Changing a nanobody against an N-acetyltransferase domain

The surface this nanobody covers on its target, an N-acetyltransferase domain-containing protein, is made of short stretches of helix, the loops around them and a little strand. It combines several lysines and arginines with nonpolar side chains, including a loop tryptophan. All the structures and binding effects here come from computation, and none has been measured.

Target: MKLQRPTLEDKDAILEMIAEFDAAKSYMHGGMGSTWKRAKDFADWLRIVEQQEDTENLPEGWVPTIQFLSFDETGYPLGFLALRLSLNDKLFVEGGHIGYSIRPSQRRKGLAKLQLELGLAEARKQGLERVLITCDEDNEASRRTILSAGGVYENTIDRSQRYWIDLEDEDEQSQTSRMEK

Starting nanobody: DVQLVESGGGLVQPGGSLRLSCAYSGSISSSGFYDWYRQAPGKERELVAGIFQISKNDADSTNYADSVKGRFTISRDSAKNTVYLQMNSLKPEDTAVYYCNAGDPNSFDGREYWGQGTQVTVSS

The predicted pose of the binder on its target:
Amino acid sequence: MKLQRPTLEDKDAILEMIAEFDAAKSYMHGGMGSTWKRAKDFADWLRIVEQQEDTENLPEGWVPTIQFLSFDETGYPLGFLALRLSLNDKLFVEGGHIGYSIRPSQRRKGLAKLQLELGLAEARKQGLERVLITCDEDNEASRRTILSAGGVYENTIDRSQRYWIDLEDEDEQSQTSRMEK
Amino acid sequence: DVQLVESGGGLVQPGGSLRLSCAYSGSISSSGFYDWYRQAPGKERELVAGIFQISKNDADSTNYADSVKGRFTISRDSAKNTVYLQMNSLKPEDTAVYYCNAGDPNSFDGREYWGQGTQVTVSS
Repeated sequence: MKLQRPTLEDKDAILEMIAEFDAAKSYMHGGMGSTWKRAKDFADWLRIVEQQEDTENLPEGWVPTIQFLSFDETGYPLGFLALRLSLNDKLFVEGGHIGYSIRPSQRRKGLAKLQLELGLAEARKQGLERVLITCDEDNEASRRTILSAGGVYENTIDRSQRYWIDLEDEDEQSQTSRMEK
Repeated sequence: DVQLVESGGGLVQPGGSLRLSCAYSGSISSSGFYDWYRQAPGKERELVAGIFQISKNDADSTNYADSVKGRFTISRDSAKNTVYLQMNSLKPEDTAVYYCNAGDPNSFDGREYWGQGTQVTVSS
């Protein structure tokens, strides 16, 4: 599995994945939210998504956000992951640093945990020391994924369960793969 | 809490004008994604106009349904936390309940917020 920013070449694959989420009446957490609804077309959506990474020119209350897609080894899209580089007051209560989803046809294969682990690696690369992840209190699948990735429950606010994950940093100079023994 | 409150609806003759207002408050006031929708009796709710800004250095972007282009104008006053819909050259087919809608670009669940609606009736 790889996390990559969306490109224009991904258009048909992304649209097909969106149709799968819509047919299943499933939310595209960490993906196609208000920005998709406002985009005139796919290229316009890419422009909006790229602009959300701009820390200097965001409107007040917006947070810098990196939009990822997850892909399998063949380049087949598996889901969405959004990484927020800071939190506003609302995101501190509900939303957190990472929102993510797996397309309905690819669920129950351990992919959500793998996707989240890749998102955590990206968060550490961006300089975050810990991440907040939230889930609805009745979303057992999301809760299990968060816990398996090292989430530590803090509290529940308005039915949002809030978990912190401390990002492991064994060596501040360690930008290279560590040898397994 | 996010609140959207529409006002300015009423009865108007064909060819007349109305200005709708949507006052917004709560955590969404800095969002910058706002739309007007309308729903006529027995019809599906449809987009009328939208307004948004993705960079503080850019002018607001707007979009319109084909049926209202050239007649309706969406605008906002961020100092008053208000979005406006100026409706000119009104026709009987514009009769509907008009809803203000807002989306939060930071929300990863795509949550939308709706007002209660204001009735516009175009009749001679």

Numbering runs sequentially along each chain and follows no antibody scheme. Every change is made in the binder, and each mutant is compared with the parent sequence, meaning the best design up to that point.

1. With Y34F in CDR1, the binder is predicted to bind about as strongly as the parent sequence. The tyrosine only grazes target R38, and phenylalanine does the same, so the missing hydroxyl probably has no job at the interface. The parent keeps Y34.

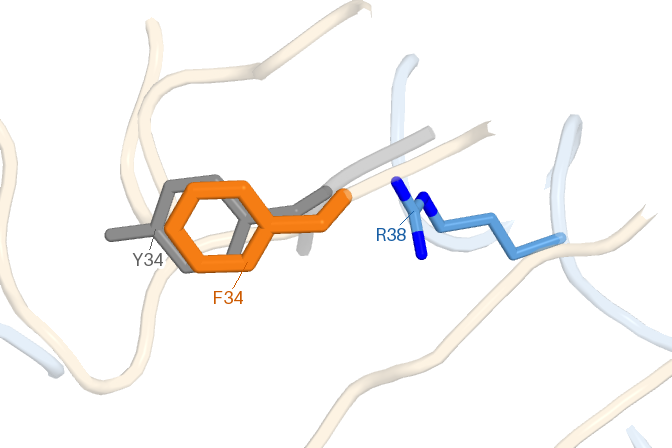
Y34F beside target R38, with the old side chain in gray, the new one in orange and target residues in blue, as in all the close-ups. Here and below, any dashes link polar atoms that lie close in one sampled model; the description keeps to bonds found in a majority of the models.

2. For F33K, also in CDR1, predicted affinity declines steeply. The phenylalanine lies against target S34, T35, R38 and W62, whereas the lysine mutant has no reliable bound pose. Replacing a broad nonpolar ring with a positive charge next to R38 plausibly costs packing and adds repulsion. F33 stays.

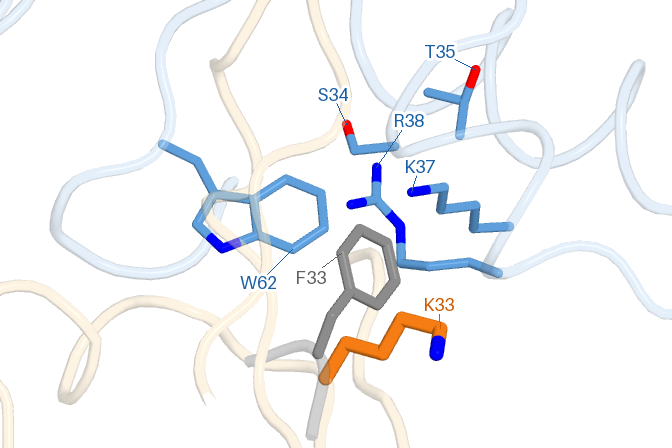
F33K with target S34, T35, K37, R38 and W62.

3. Given E112D in CDR3, modelled binding rises. Glutamate packs against target K37 and forms a salt bridge with it; aspartate, one methylene shorter, pairs with both K37 and R38. Binder N101 also gains a hydrogen bond to R38, and binder N106 one to target Q52. The charge is unchanged, so the benefit likely comes from placing it better beside this basic helix. E112D joins the parent sequence.

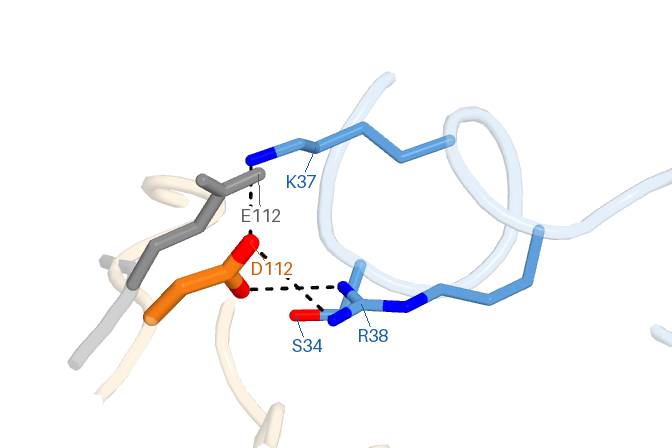
E112D with target S34, K37 and R38.

4. The CDR2 mutant I54T+N57G is predicted to be a far weaker binder than the parent. Binder I54 fits against target I48, Q51, Q52 and W62, and binder N57 hydrogen-bonds to the target's own N57. The mutant cannot be placed with confidence. Threonine offers less nonpolar surface, and glycine removes a side chain while loosening the loop, so either could be responsible. Neither is kept.

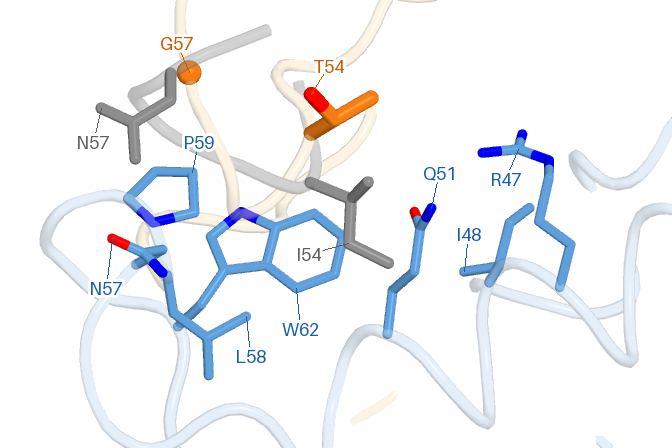
I54T+N57G laid onto the parent's pose, near target I48, Q51, N57 and W62.

5. P105W in CDR3 is expected to weaken binding severely. Proline rests on target W62 and restricts the backbone of the binder's loop. With tryptophan, no convincing pose emerges. My inference is that the large ring has too little room, that the loop needs proline's rigidity, or both. P105 is retained.

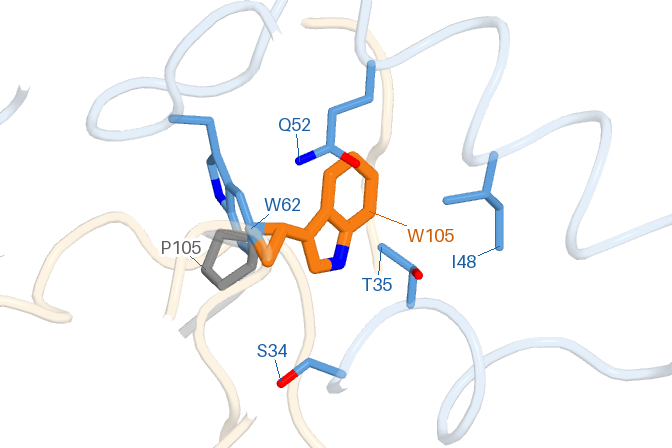
P105W among target S34, T35, I48, Q52 and W62.

6. With F108Y+D112W, both in CDR3, the binder is predicted to bind more weakly than the parent. Binder F108 packs against target G30, A82, R84, I98 and G99; tyrosine moves over to H29, E94 and G95 and hydrogen-bonds to E94. Tryptophan at 112 lies on target S34 and K37 but cannot replace the salt bridges to K37 and R38. The hydrogen bonds from binder N101 to R38 and from the binder's N106 backbone to R84 also go. Losing the acid is a plausible cause, though this pair does not isolate it. Both changes are dropped.

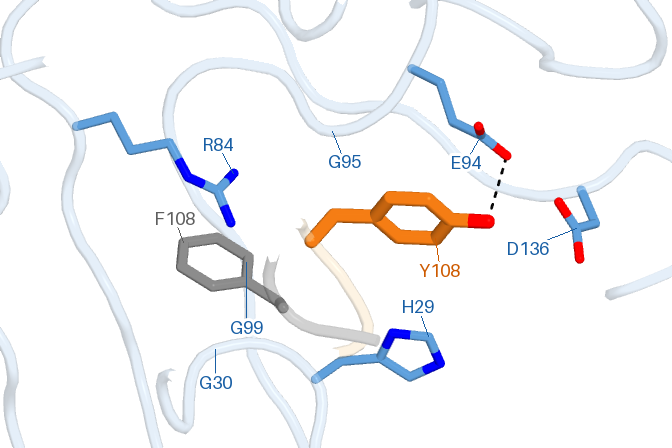
The F108Y change, with target H29, G30, R84, E94, G95 and G99.

7. For Q53I in CDR2, computed affinity falls sharply. Both side chains pack on target P59, so the local contacts do not explain the result. Farther away, binder N106 loses its hydrogen bond to target Q52 and its packing on V63. A beta-branched residue might reshape CDR2 and shift the whole binder, but that is a guess. Q53 stays.

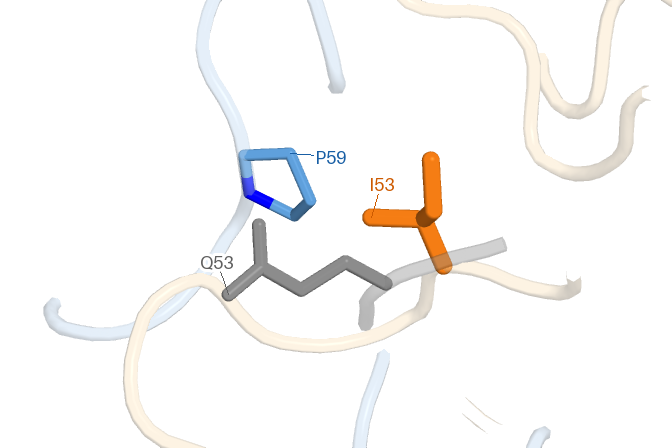
Q53I next to target P59.

8. Given F52Y+S107A, in CDR2 and CDR3 respectively, predicted binding stays about level. Either aromatic ring at binder position 52 packs on target I48, while serine and alanine at 107 both merely brush target G33 and R84. New hydrogen bonds from binder S29, S31 and S55 bring no clear benefit. Neither the added nor the removed hydroxyl seems important, and the parent is unchanged.

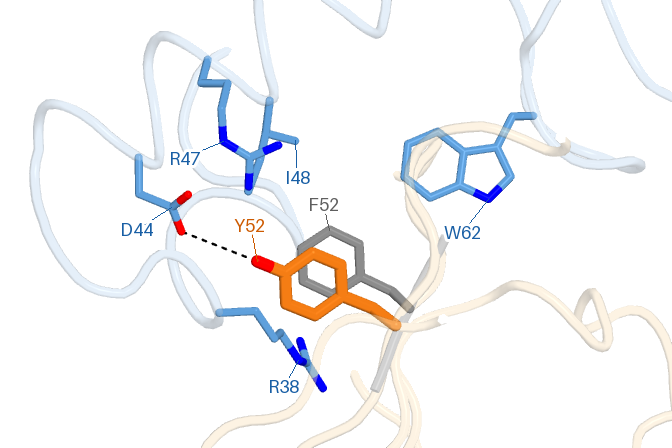
The F52Y change, with target R38, D44, R47, I48 and W62.

9. The F108I mutant is modelled as roughly the parent's equal. Isoleucine gives up the ring's contacts with target A82, R84, I98 and G99, packing instead on H29 while its backbone hydrogen-bonds to that of target G30. Either these contacts compensate, or the ring contributes less than its snug fit suggests. The parent keeps F108.

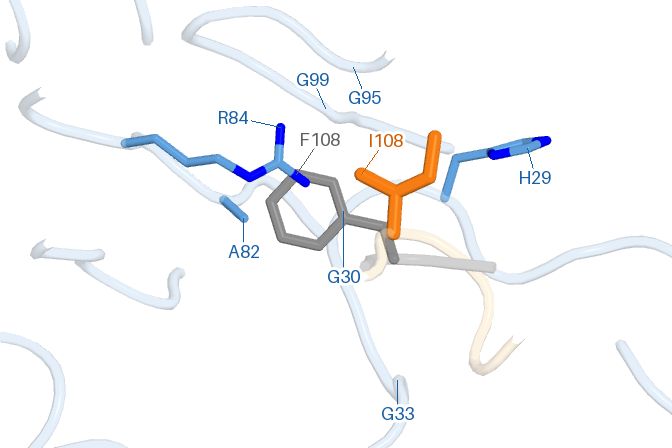
F108I with target H29, G30, A82, R84 and G99.

10. F108S is expected to leave binding essentially as is. Serine still touches target G30 and hydrogen-bonds to R84, where phenylalanine only packs. With aromatic, branched and small polar residues all faring alike, position 108 looks tolerant. That also points, without proof, toward D112W as the trouble in mutant 6. The serine is not adopted.

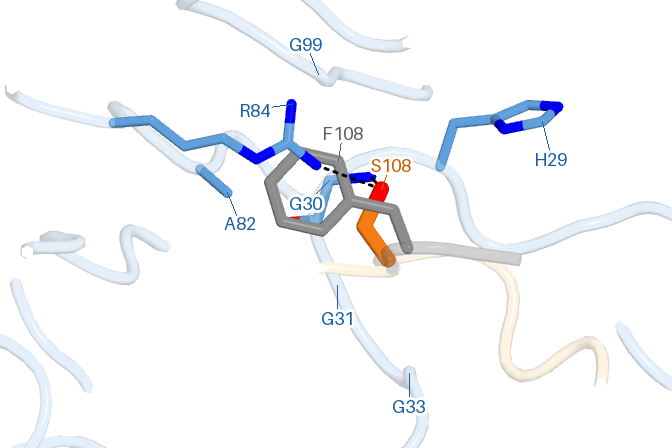
F108S with target H29, G30, A82, R84 and G99.

11. With N106A+R111Y in CDR3, the binder is predicted to bind far more weakly than the parent. Binder N106 hydrogen-bonds to target Q52 and the backbone of G61 and V63, packs against W62, V63 and L91, and bonds through its own backbone to R84. Binder R111 hardly reaches target S34. The mutant has no dependable pose. Alanine cannot make the side-chain hydrogen bonds, so it is the likelier culprit, although the tyrosine is never tested alone. Both are discarded.

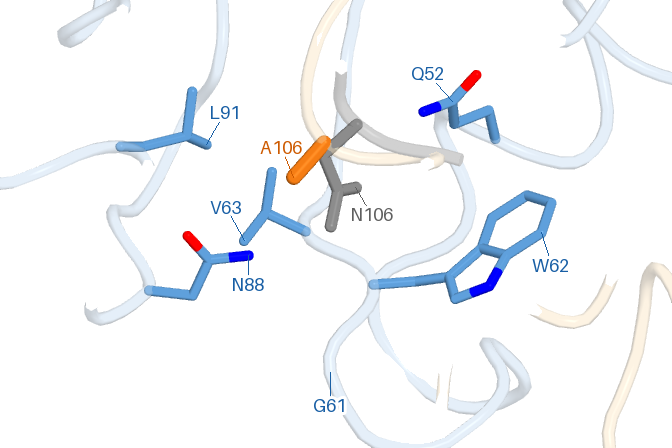
The N106A change, with target Q52, G61, W62, V63, N88 and L91.

12. For F33W+Q53L, spanning CDR1 and CDR2, predicted affinity declines heavily. In the parent, F33 sits between target W62 and the helix carrying S34, T35 and R38, while Q53 lies on target P59. The mutant's placement is too uncertain to read contacts from. Tryptophan may be too bulky, and leucine removes the same amide that Q53I does. Each position has already proved sensitive on its own, so blame cannot be assigned. The parent stands.

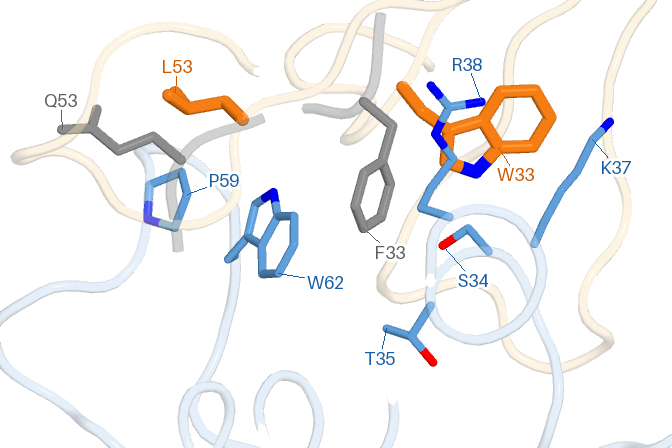
F33W+Q53L with target S34, T35, R38, P59 and W62.

13. Given G103D+D104L in CDR3, computed binding drops a long way. Binder D104 forms a salt bridge with target K90 and a backbone hydrogen bond to S34; leucine only packs on K90. The new aspartate at 103 skims target S34, K37 and R38 without forming a salt bridge. Binder F52, N101 and N106 lose contacts too, although binder D35 gains a salt bridge to K37. Moving the acid along the loop apparently does not replace it, and losing glycine may add backbone strain. Neither change is carried forward.

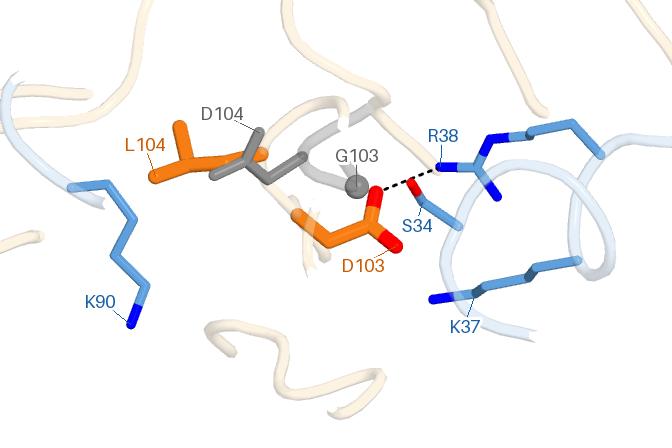
G103D+D104L with target S34, K37, R38 and K90.

14. I54K in CDR2 makes a much weaker binder than the parent, according to the prediction. Lysine abandons the isoleucine's packing on target I48, Q51, Q52 and W62. It forms a salt bridge with target D44 but comes close to the like-charged R47, and binder N106 loses its hydrogen bond to Q52. Together with mutant 4, this suggests the site wants nonpolar bulk, which a new charge pair does not replace. I54 remains.

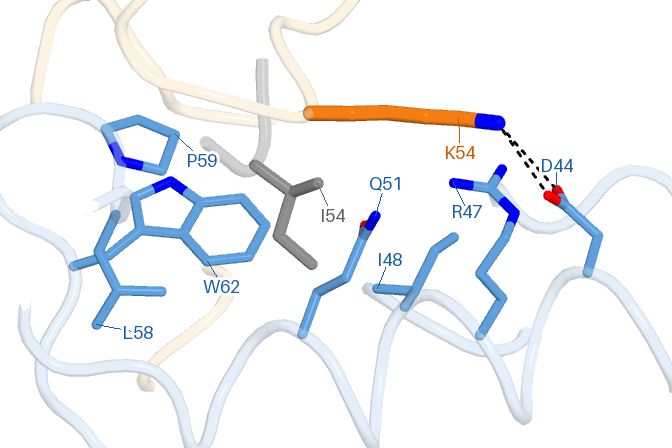
I54K with target D44, R47, I48, Q51 and W62.

15. S29F+R111K, in CDR1 and CDR3, is expected to improve binding. Binder S29 has no consistent target contact, whereas phenylalanine packs on target G61 and N88. Lysine at 111 keeps the positive charge and, like arginine, only grazes target S34. The ring's added packing at the edge of the interface is the more obvious explanation, but neither change is tested separately. Both enter the parent sequence.

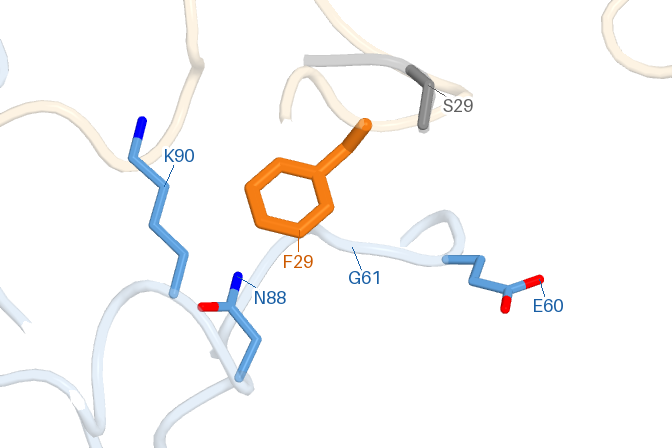
The S29F change, with the old binder laid onto the new pose near target E60, G61, N88 and K90.

16. With G32N in CDR1, the binder is predicted to bind about as well as the new parent. Glycine makes only glancing contact with target W62, and asparagine finds no steady partner. The loop seems able to accept this side chain without using it, so G32 stays.

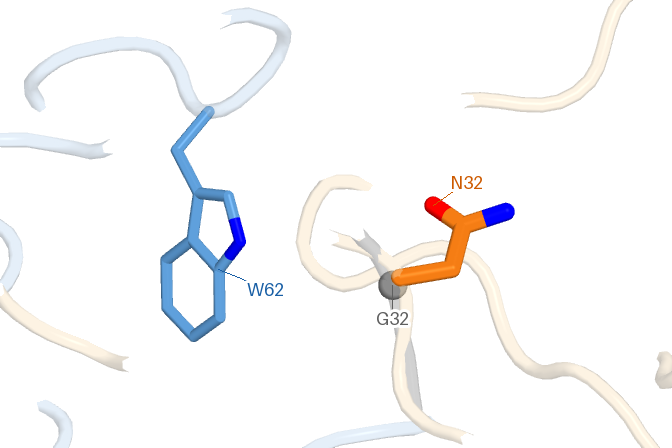
G32N near target W62.

17. For Y34F, now on the updated parent, predicted affinity shows no real departure. Neither ring makes a lasting contact with the target. This agrees with mutant 1: the hydroxyl appears irrelevant to the interface in both backgrounds. Y34 is kept.

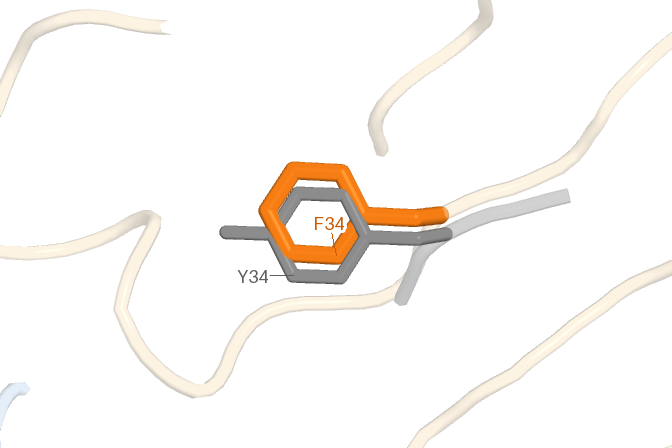
Y34F, with no target residue close enough to be drawn.

18. Given N106D in CDR3, modelled binding drops drastically, and no trustworthy pose remains. Aspartate is nearly the same shape as asparagine, but it cannot donate side-chain hydrogen bonds, which the backbone carbonyls of target G61 and V63 would need. It would also put a charge against target W62, V63 and L91. A need for the neutral amide would account for mutant 11 as well. N106 is retained.

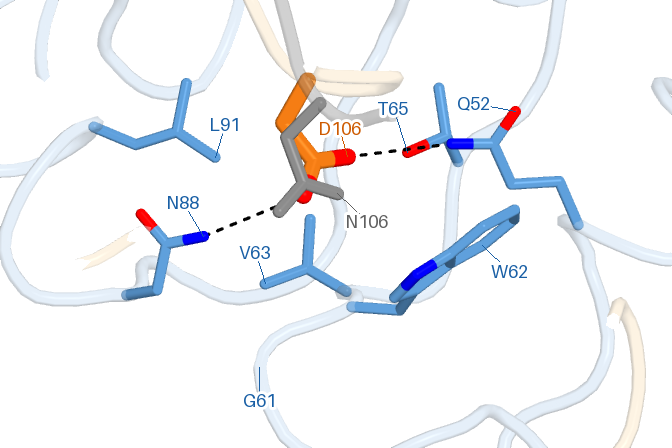
N106D with target Q52, G61, W62, V63, N88 and L91.

The best design overall is mutant 15, which carries S29F+R111K+E112D relative to the start. It is predicted to bind far better than the starting nanobody, with moderate confidence in the modelled interface.

Final nanobody: DVQLVESGGGLVQPGGSLRLSCAYSGSIFSSGFYDWYRQAPGKERELVAGIFQISKNDADSTNYADSVKGRFTISRDSAKNTVYLQMNSLKPEDTAVYYCNAGDPNSFDGKDYWGQGTQVTVSS

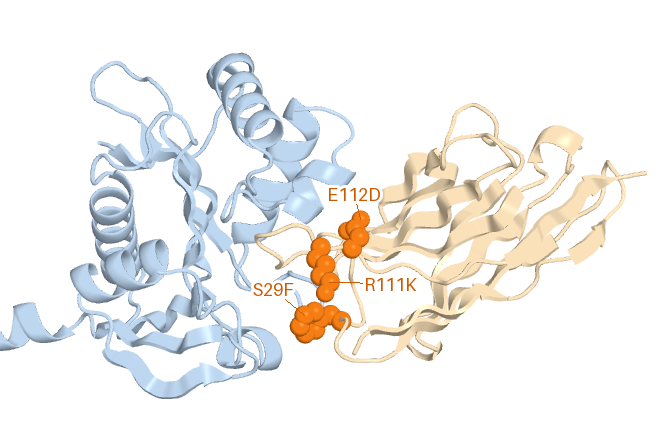
The final complex, with the target in pale blue, the binder in pale orange and the side chains that differ from the start as orange spheres.

So what does this target want? The predictions favor a close fit around its W62, supplied by the binder's phenylalanine at 33, isoleucine at 54, proline at 105 and asparagine at 106, whose neutral amide also bonds to the neighboring target backbone. They favor keeping glutamine at binder position 53, for reasons the contacts leave unclear.

They also favor well-placed acids facing the target's basic residues. Aspartate does better than glutamate at binder position 112, opposite K37 and R38, and binder D104 is best left paired with K90, though it is only changed together with G103. Phenylalanine at binder position 29, reaching target G61 and N88, looks useful, with the caveat that it arrives alongside R111K.

Binder positions 32, 34, 52, 107 and 108 accept the changes described without clear gain or loss, apart from the unresolved F108Y. The predictions argue against lysine at 33 or 54, aspartate at 106, tryptophan at 105, and trading the acids at 104 or 112 for hydrophobic bulk.